Client: The target is a DUF1871 family protein from Ignavibacteria bacterium.

Target sequence: MSKYLFNKINEILARWNPLDVPHFIASDEYKSYVNDIVSQGKDFDKIRSELKRILVDQMGLTFSDDIPEHSLDLDNVAKEIFNVL

Starting antibody Fv, numbered sequentially along each chain: VH: EVQLLESGGGLVQPGGSLRLSCAASGFTFSSHAMSWVRQAPGKGLEWVSAINTIGDSTYYADSVKGRFTISRDNSKNTLYLQMNSLRAEDTAVYYCAKYHYNRLYWGQGTLVTVSS VL: DIQMTQSPSSLSASVGDRVTITCRASQSISTALNWYQQKPGKAPKLLIYAASSLQSGVPSRFSGSGSGTDFTLTISSLQPEDFATYYCQQDYSNGPITFGQGTKVEIK

Predicted structure:
């Protein structure tokens, strides 16, 4: 994976910042997830599913597709990632 | 209710070592970045160190780099500060702090005194 | 690093007075400014975040204002429990957070 692509995906994750960490930490917080996300390829549904798995299984956050705010937030991030792949 | 309880402070000679602990309860510890902030007697607040949620990224003030090590054990809901090569200017109350975004929620503090 | 300068360093006031404390950042920090209250022998306590948002449980006599480089904490009618030291803290930079040097509010 190119350094450019890694940085672009990491910037999206840090701006999203679902763990609400401080700005100076956010750019390092999500680096470990970039490879897993990129490995899904340019496929919106696979990217979205991987983001959801990371949120719930890795970060321990609550998520429900029945809550419109949760679903819209995840869709927007997945779309941003899809558009740069 | 969020609680942060620091321990491990005490009197130590210059050049000595001390390990501080901070027991966390009332929130999901593994989902929050953490920090140590200190206050020398009669002085203002000084940020010392921070650690991300999983503990793989650490940050230090220049005054403590190479001497202090921040760590966490998420299975024990505990934050640590290993302090080596202590100096008189490290004398302070050390606060454990939880981040919510860039905002800090503070523990009660533990006093470290570095004196001959 | 972003330097935070508070003014005044200390002040004396009577119960019922309006008290104003200022904080100036060495560069623009938008609204990324928090205010803390610290009573002697106690840990700091968050009062105001994002320059003007009141933390839950903080009395409405506390208010914050400002953006960019100049920020103000106001206590509209000083109460006996408000005698404390107040700190501002920036949370804007990619570097670590920094604090102002503090403003001590004493009873006249």
């Amino acid at each position: 994976m190119s350094k450019y692509l890694f940085n672009k995906i990491n910037e999206i994750l840090a701006r999203w910042n679902p763990l609400d960490v401080p700005h100076f930490i956010a750019s390092d917080e999500y680096k470990s997830y970039v490879n897993d996300i990129v490995s899904q390829g340019k496929d919106f549904d696979k990217i979205r599913s991987e983001l959801k798995r990371i949120l719930v299984d890795q970060m321990g956050l609550t998520f429900s597709d029945d809550i419109p705010e949760h679903s819209l937030d995840l869709d927007n991030v997945a779309k941003e990632i899809f558009n740069v792949l | 209710e969020v609680q942060l309880l620091e321990s491990g402070g005490g009197l130590v000679q210059p050049g000595g070592s001390l390990r501080l602990s901070c027991a966390a309860s009332g929130f999901t510890f593994s989902s929050h970045a953490m920090s140590w902030v200190r206050q020398a007697p009669g002085k203002g607040l000084e940020w010392v160190s921070a650690i991300n949620t999983i503990g793989d990224s650490t940050y230090y003030a220049d005054s403590v780099k190479g001497r202090f090590t921040i760590s966490r054990d998420n299975s024990k809901n505990t934050l640590y500060l290993q302090m080596n090569s202590l100096r008189a200017e490290d004398t302070a109350v050390y606060y454990c702090a939880k981040y919510h975004y860039n905002r800090l929620y503070w523990g009660q503090g533990t006093l470290v005194t570095v004196s001959s | 690093d972003i330097q935070m300068t508070q003014s005044p360093s200390s002040l004396s006031a009577s119960v019922g007075d309006r008290v104003t404390i200022t904080c100036r950042a060495s560069q623009s920090i938008s609204t990324a400014l928090n205010w803390y209250q610290q009573k002697p022998g106690k840990a700091p306590k968050l009062l105001i975040y994002a320059a003007s948002s009141l933390q839950s449980g903080v009395p409405s006599r506390f208010s914050g204002s400002g953006s960019g480089t100049d920020f103000t904490l106001t206590i509209s009618s000083l109460q006996p429990e408000d005698f404390a030291t107040y700190y501002c803290q920036q949370d804007y930079s990619n570097g670590p957070i920094t604090f102002g040097q503090g403003t001590k509010v004493e009873i006249k």

Consultant: Every structure and outcome here is a computed prediction, with nothing measured in a lab.

Client: What does heavy-chain S31T/Y59A with light-chain G95P do to affinity?

Consultant: It sharply reduces predicted affinity, so the starting sequence remains the working design. Originally, heavy-chain Tyr59 rests against target Phe24 and Ile25 and hydrogen-bonds to target Asp28. Heavy-chain Ser31 bonds to the target's Met59 backbone, and light-chain Gly95 grazes Phe24. Losing the tyrosine ring could be costly, but the variant cannot be placed reliably, and the three effects are inseparable.

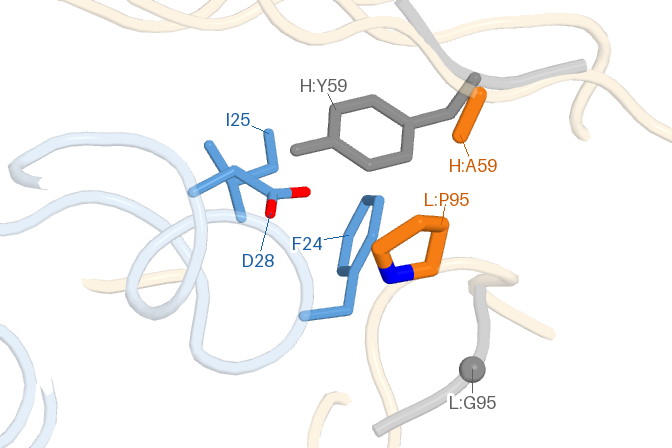
Heavy-chain Y59A and light-chain G95P overlaid on the starting pose near target Phe24, Ile25 and Asp28, with old side chains gray, new ones orange and target residues blue. Here and below, any dashes link polar atoms that lie close in one sampled model; the text counts only contacts that most of the models share.

Client: If heavy-chain Y101R were the only difference, would binding remain the same?

Consultant: Yes, predicted binding is about the same. Like tyrosine, arginine lies against target Asp20 and shares a backbone-to-backbone hydrogen bond with it. Its positive charge adds a salt bridge to Asp20, while heavy-chain Ala33 loses contact with target Val21. The charge pair brings no net gain, and the mutation is not kept.

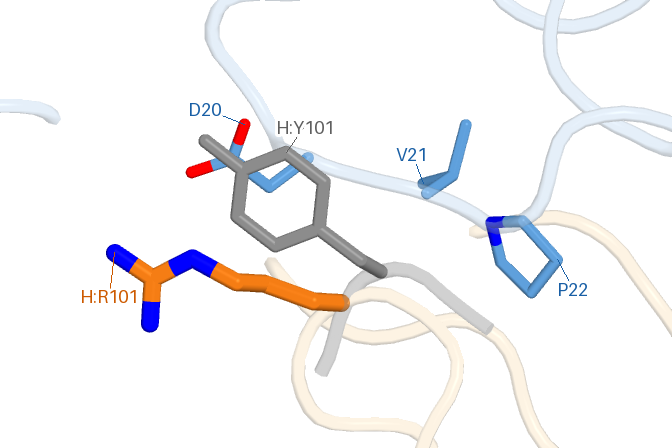
Heavy-chain Y101R beside target Asp20, Val21 and Pro22.

Client: Would heavy-chain I54L/S57A help or hurt the interaction?

Consultant: It is predicted to help, and this becomes the working design. Heavy-chain Ser57 only skims target Asp28, whereas alanine settles against it. Heavy-chain Leu54 retains isoleucine's faint contacts with target Glu29 and Ser32 and also brushes target Tyr33. A closer fit of this CDR-H2 loop may explain the gain, though neither mutation can be credited alone.

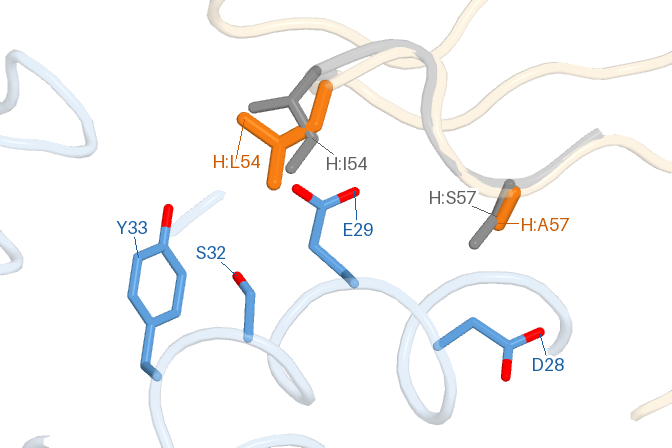
Heavy-chain I54L/S57A with target Asp28, Glu29, Ser32 and Tyr33.

Client: Does binding get worse or better with light-chain Y92L/S93L/P96E?

Consultant: Most likely neither, by the prediction, so the working design stands. The original residues only graze target His23, Phe24 or both. The leucines remain similarly peripheral, and the glutamate finds no stable partner. Heavy-chain Ala33, Trp47 and Asn102 also lose their packing against the target, and the contacts do not explain why that costs so little.

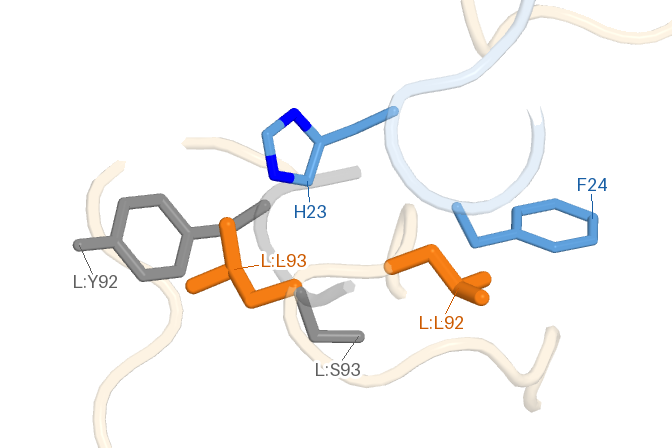
Light-chain Y92L/S93L near target His23 and Phe24.

Client: Would you expect heavy-chain Y99F to help the binder engage the target?

Consultant: No, modelled engagement seems unaffected, and the tyrosine stays. Either ring sits against target Pro22 and Phe24, although heavy-chain Trp47 loses its Phe24 contact in the variant. Phenylalanine lacks only the hydroxyl, which suggests that the aromatic ring does the useful work on this nonpolar patch.

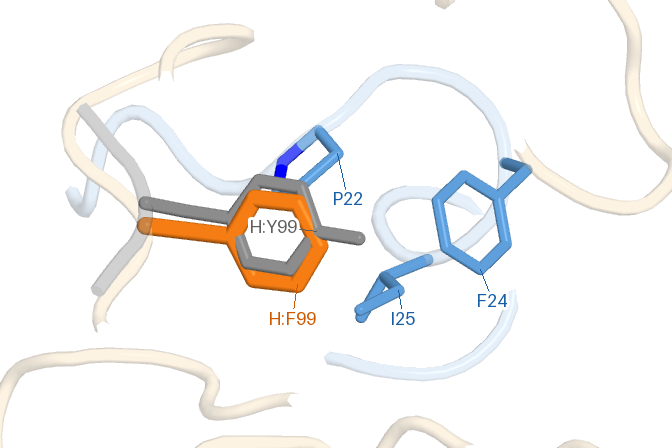
Heavy-chain Y99F with target Pro22, Phe24 and Ile25.

Client: Assess whether heavy-chain Y101G damages binding.

Consultant: It doesn't; predicted binding improves, and glycine joins the working design. The tyrosine's packing and side-chain hydrogen bond with target Asp20 disappear, as does the contact of heavy-chain Ala33 with target Val21. The backbone bond to Asp20 survives. These losses cannot explain a gain, but glycine's flexibility may let the loop make that bond with less strain.

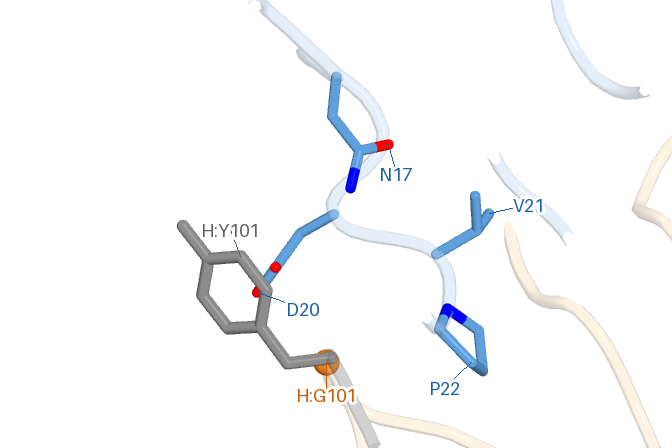
Heavy-chain Y101G near target Asn17, Asp20, Val21 and Pro22.

Client: How does heavy-chain S31H/Y99G/N102E affect affinity?

Consultant: Computed affinity falls steeply, and the variant is dropped. Heavy-chain His31 keeps the bond to the target's Met59 backbone and adds contact with target Leu19. However, heavy-chain Gly99 has no ring to cover target Pro22 and Phe24, and heavy-chain Glu102 gives up asparagine's Pro22 packing and its bond to the target's His23 backbone. Those losses probably outweigh the gains, which include heavy-chain Ala33 meeting target Val21 and Pro22.

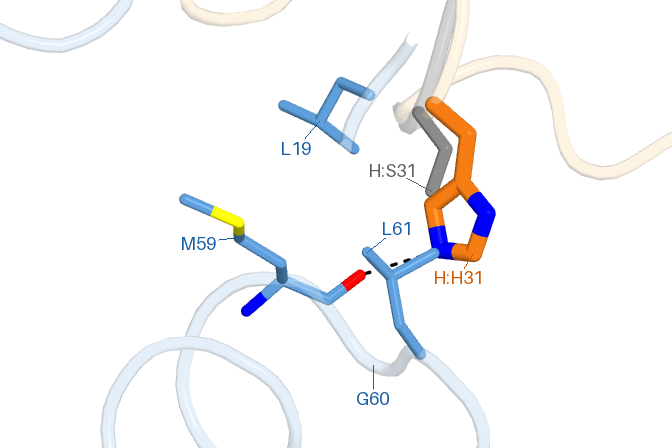
Heavy-chain S31H with target Leu19, Met59, Gly60 and Leu61.

Client: With heavy-chain S31T alone, would binding stay the same?

Consultant: Yes, it is expected to stay about level, so serine is retained. Threonine, with its extra methyl group, leans on target Leu19, but the hydrogen bond to the target's Met59 backbone is gone. A small nonpolar contact seems to compensate for a polar one.

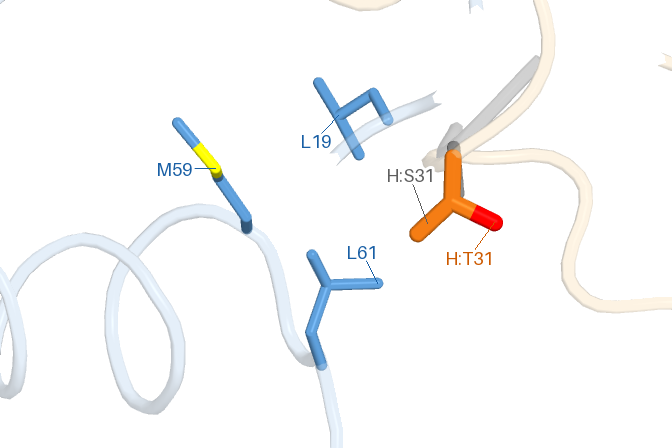
Heavy-chain S31T beside target Leu19, Met59 and Leu61.

Client: Would heavy-chain Y59I with light-chain D91T help or hurt?

Consultant: The pair is predicted to hurt badly and is not adopted. Heavy-chain Tyr59 spans target Phe24, Ile25 and Asp28 and hydrogen-bonds to the last. Isoleucine, shorter and without a polar tip, reaches only Phe24. Light-chain Thr91 makes a backbone hydrogen bond to target His23, which aspartate merely brushed, but that apparently does not offset the losses.

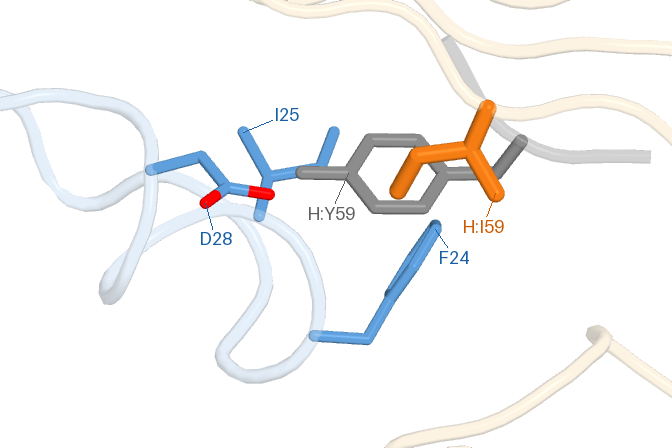
Heavy-chain Y59I with target Phe24, Ile25 and Asp28.

Client: Is binding worse or better with heavy-chain Y59H/N102S?

Consultant: Worse, the prediction suggests, so the working design is unchanged. Heavy-chain His59 preserves the contact with target Phe24 and the hydrogen bond to target Asp28, but no longer packs against Asp28 or neighbouring Ile25. Heavy-chain Ser102 loses asparagine's hold on target Pro22 and His23. Elsewhere, heavy-chain Ala33 gains contact with Ile25, while heavy-chain Ser31 loses its hydrogen bond. Either smaller side chain could contribute to the decline.

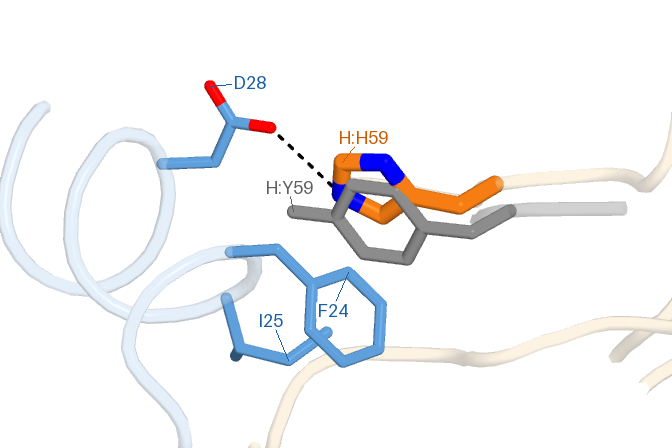
Heavy-chain Y59H with target Phe24, Ile25 and Asp28.

Client: Should light-chain S93G help engagement?

Consultant: No, predicted engagement hardly changes, and the variant is set aside. Serine and glycine both make only glancing contact with target His23 and Phe24, so the serine side chain appears to contribute little.

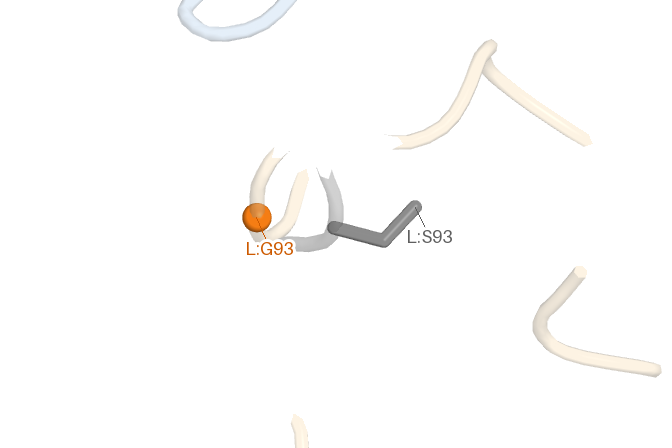
Light-chain S93G, with no target residue near enough to be drawn.

Client: Does light-chain S93G/G95S/I97T damage binding?

Consultant: No, modelled binding improves, making this the working design. Light-chain Gly93 now forms a backbone-to-backbone hydrogen bond with target Phe24. Light-chain Ser95 grazes that residue as glycine did, and light-chain Thr97 touches it less than isoleucine did. Light-chain Asp91 and Pro96 close in on Phe24, and heavy-chain Ala33 regains target Val21, while heavy-chain Asn102 releases target Pro22 and His23. Since S93G alone was neutral, the gain seems to need at least one of its companions, perhaps to reshape the loop.

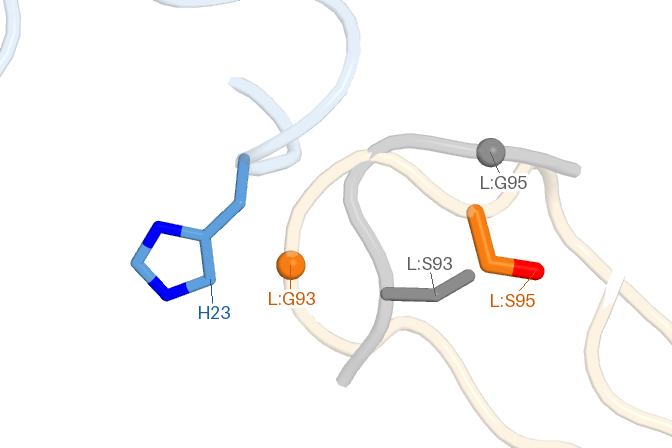
Light-chain S93G/G95S near target His23.

Client: What does heavy-chain Y59I by itself do to affinity?

Consultant: It lowers predicted affinity, so tyrosine stays. Isoleucine again holds only target Phe24, giving up the packing with target Ile25 and the hydrogen bond to target Asp28. Heavy-chain Ser31 also loses its bond to target Met59. With the mutation isolated, the inference is firmer: this position benefits from tyrosine's reach and polar tip, beyond simple hydrophobicity.

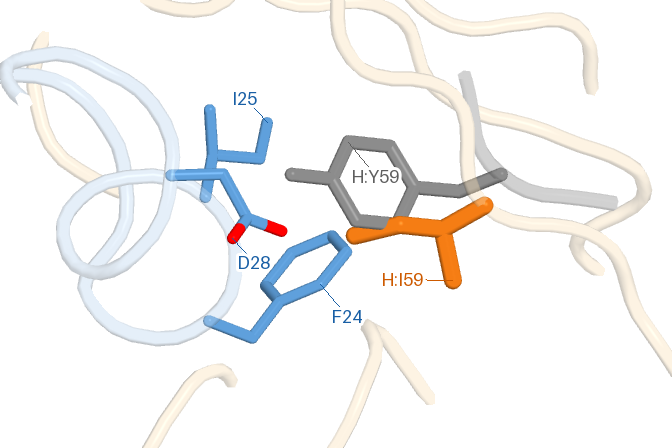
Heavy-chain Y59I beside target Phe24, Ile25 and Asp28.

Client: Would binding remain the same with heavy-chain N52S/T53S/G101Y?

Consultant: No, it is predicted to decrease greatly, and none of these is kept. Heavy-chain Asn52 and Thr53 both press against target Glu29. The smaller serines lose that packing, although heavy-chain Ser53 keeps both hydrogen bonds. Heavy-chain Tyr101 retains the backbone bond and restores packing with target Asp20, but reverses an earlier favorable mutation. That reversal and the looser fit around Glu29 may both matter.

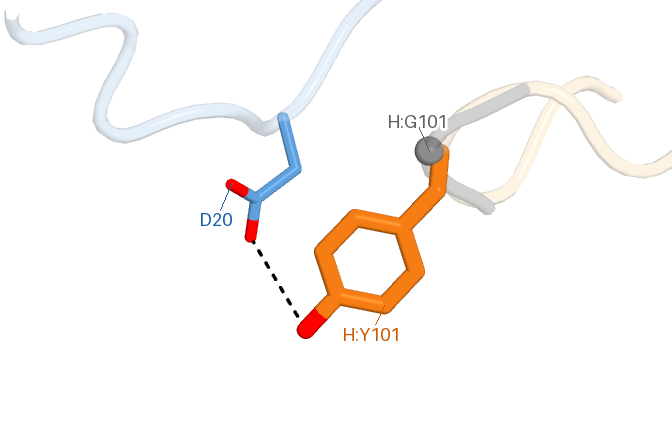
Heavy-chain G101Y beside target Asp20.

Client: Does heavy-chain L54F with light-chain D91V help or hurt the interaction?

Consultant: It hurts in the prediction, so the working design holds. Heavy-chain Phe54 sits against target Tyr33, which leucine only skimmed. Light-chain Val91, however, loses aspartate's packing with target Pro22 and Phe24 and just brushes target His23. Light-chain Pro96 also slips off Phe24. The loosening there plausibly outweighs both the aromatic contact and new hydrogen bonds from heavy-chain Asn102 to His23.

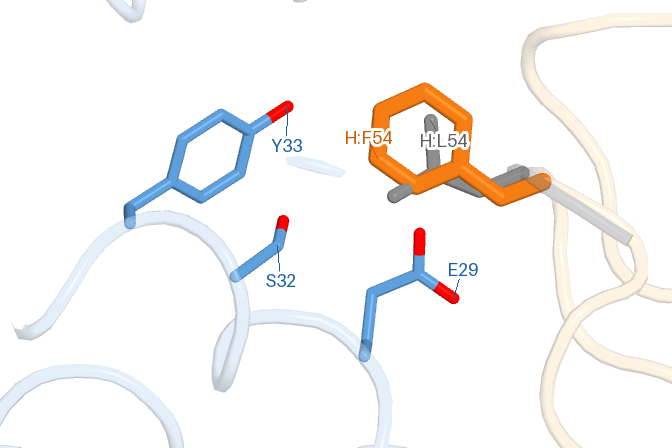
Heavy-chain L54F with target Glu29, Ser32 and Tyr33.

Client: Does heavy-chain I51V/L54D/Y99F make binding worse or better?

Consultant: Predicted binding is worse, and the variant is discarded. Heavy-chain Val51 grazes target Ile25 as before, and heavy-chain Phe99 still covers target Pro22 and Phe24. Heavy-chain Asp54 loses leucine's light contacts, and its negative charge may be repelled by target Glu29. The heavy-chain Ser31 hydrogen bond and light-chain Pro96 packing also vanish. Y99F was neutral earlier, making L54D a reasonable but unproven suspect.

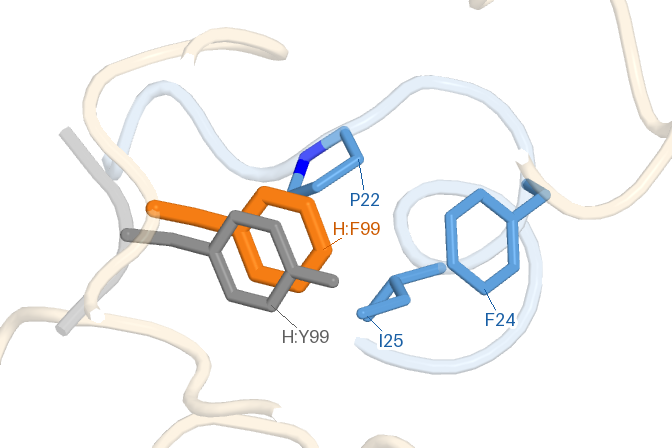
Heavy-chain Y99F near target Pro22, Phe24 and Ile25.

Client: Would you expect heavy-chain A33W/H100R to help engagement?

Consultant: No, it is expected to hinder engagement severely and is not carried forward. In the working design, heavy-chain Ala33 fits against target Val21, and heavy-chain His100 lightly touches target Asp20. The variant has no dependable pose, so its contacts are unknown. Tryptophan may be too bulky for alanine's space, but arginine could contribute too.

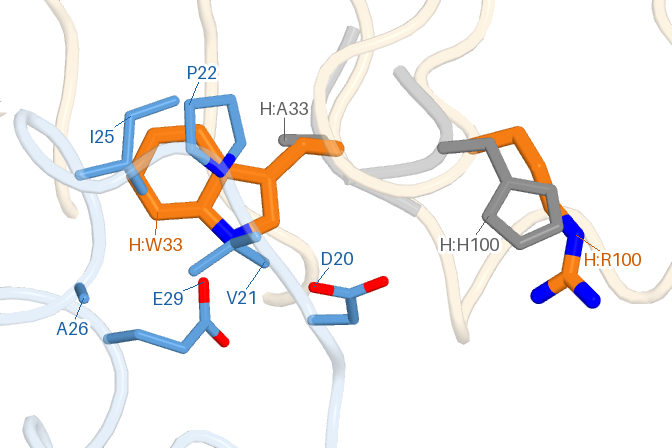
Heavy-chain A33W/H100R overlaid on the working design's pose near target Asp20, Val21, Pro22, Ile25, Ala26 and Glu29.

Client: Which design comes out best overall?

Consultant: The one carrying heavy-chain I54L/S57A/Y101G and light-chain S93G/G95S/I97T. Its predicted binding is far better than the starting design's, and its interface is modelled with confidence.

Final design: VH: EVQLLESGGGLVQPGGSLRLSCAASGFTFSSHAMSWVRQAPGKGLEWVSAINTLGDATYYADSVKGRFTISRDNSKNTLYLQMNSLRAEDTAVYYCAKYHGNRLYWGQGTLVTVSS VL: DIQMTQSPSSLSASVGDRVTITCRASQSISTALNWYQQKPGKAPKLLIYAASSLQSGVPSRFSGSGSGTDFTLTISSLQPEDFATYYCQQDYGNSPTTFGQGTKVEIK

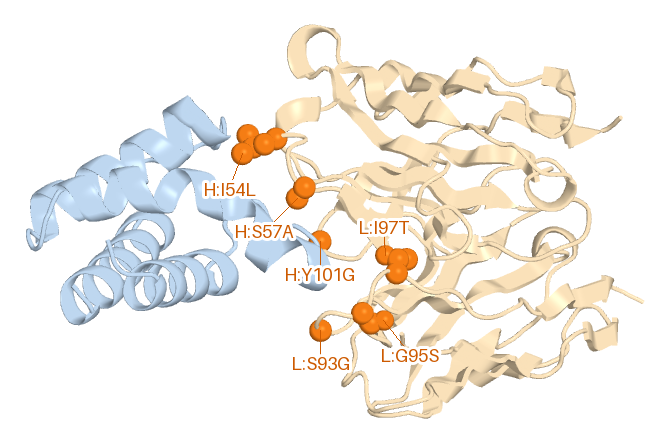
The final complex, with the target pale blue, the binder pale orange and side chains that differ from the start as orange spheres.

Client: What does this target want from a binder?

Consultant: The predictions favor surrounding target Phe24 with both chains: heavy-chain Trp47, Ala50, Tyr59 and Tyr99, plus light-chain Asp91 and Pro96, with a backbone bond from light-chain Gly93. Heavy-chain position 59 does best with tyrosine, which also reaches target Ile25 and Asp28. At heavy-chain position 99, either tyrosine or phenylalanine covers target Pro22.

At the target's acidic residues, they favor close fit and hydrogen bonds from uncharged partners: heavy-chain Gly101 at Asp20, heavy-chain Ala57 at Asp28, and heavy-chain Asn52 and Thr53 at Glu29, with heavy-chain Leu54 nearby. Adding a salt bridge to Asp20 brings no predicted benefit. Heavy-chain position 31 accepts serine or threonine.

The clearest thing to avoid is shortening heavy-chain Tyr59. Less certainly, because the mutations came in groups, the predictions disfavor replacing light-chain Asp91 and, in the heavy chain, adding bulk at 33, trimming 52 and 53, placing a negative charge at 54 or removing the ring at 99.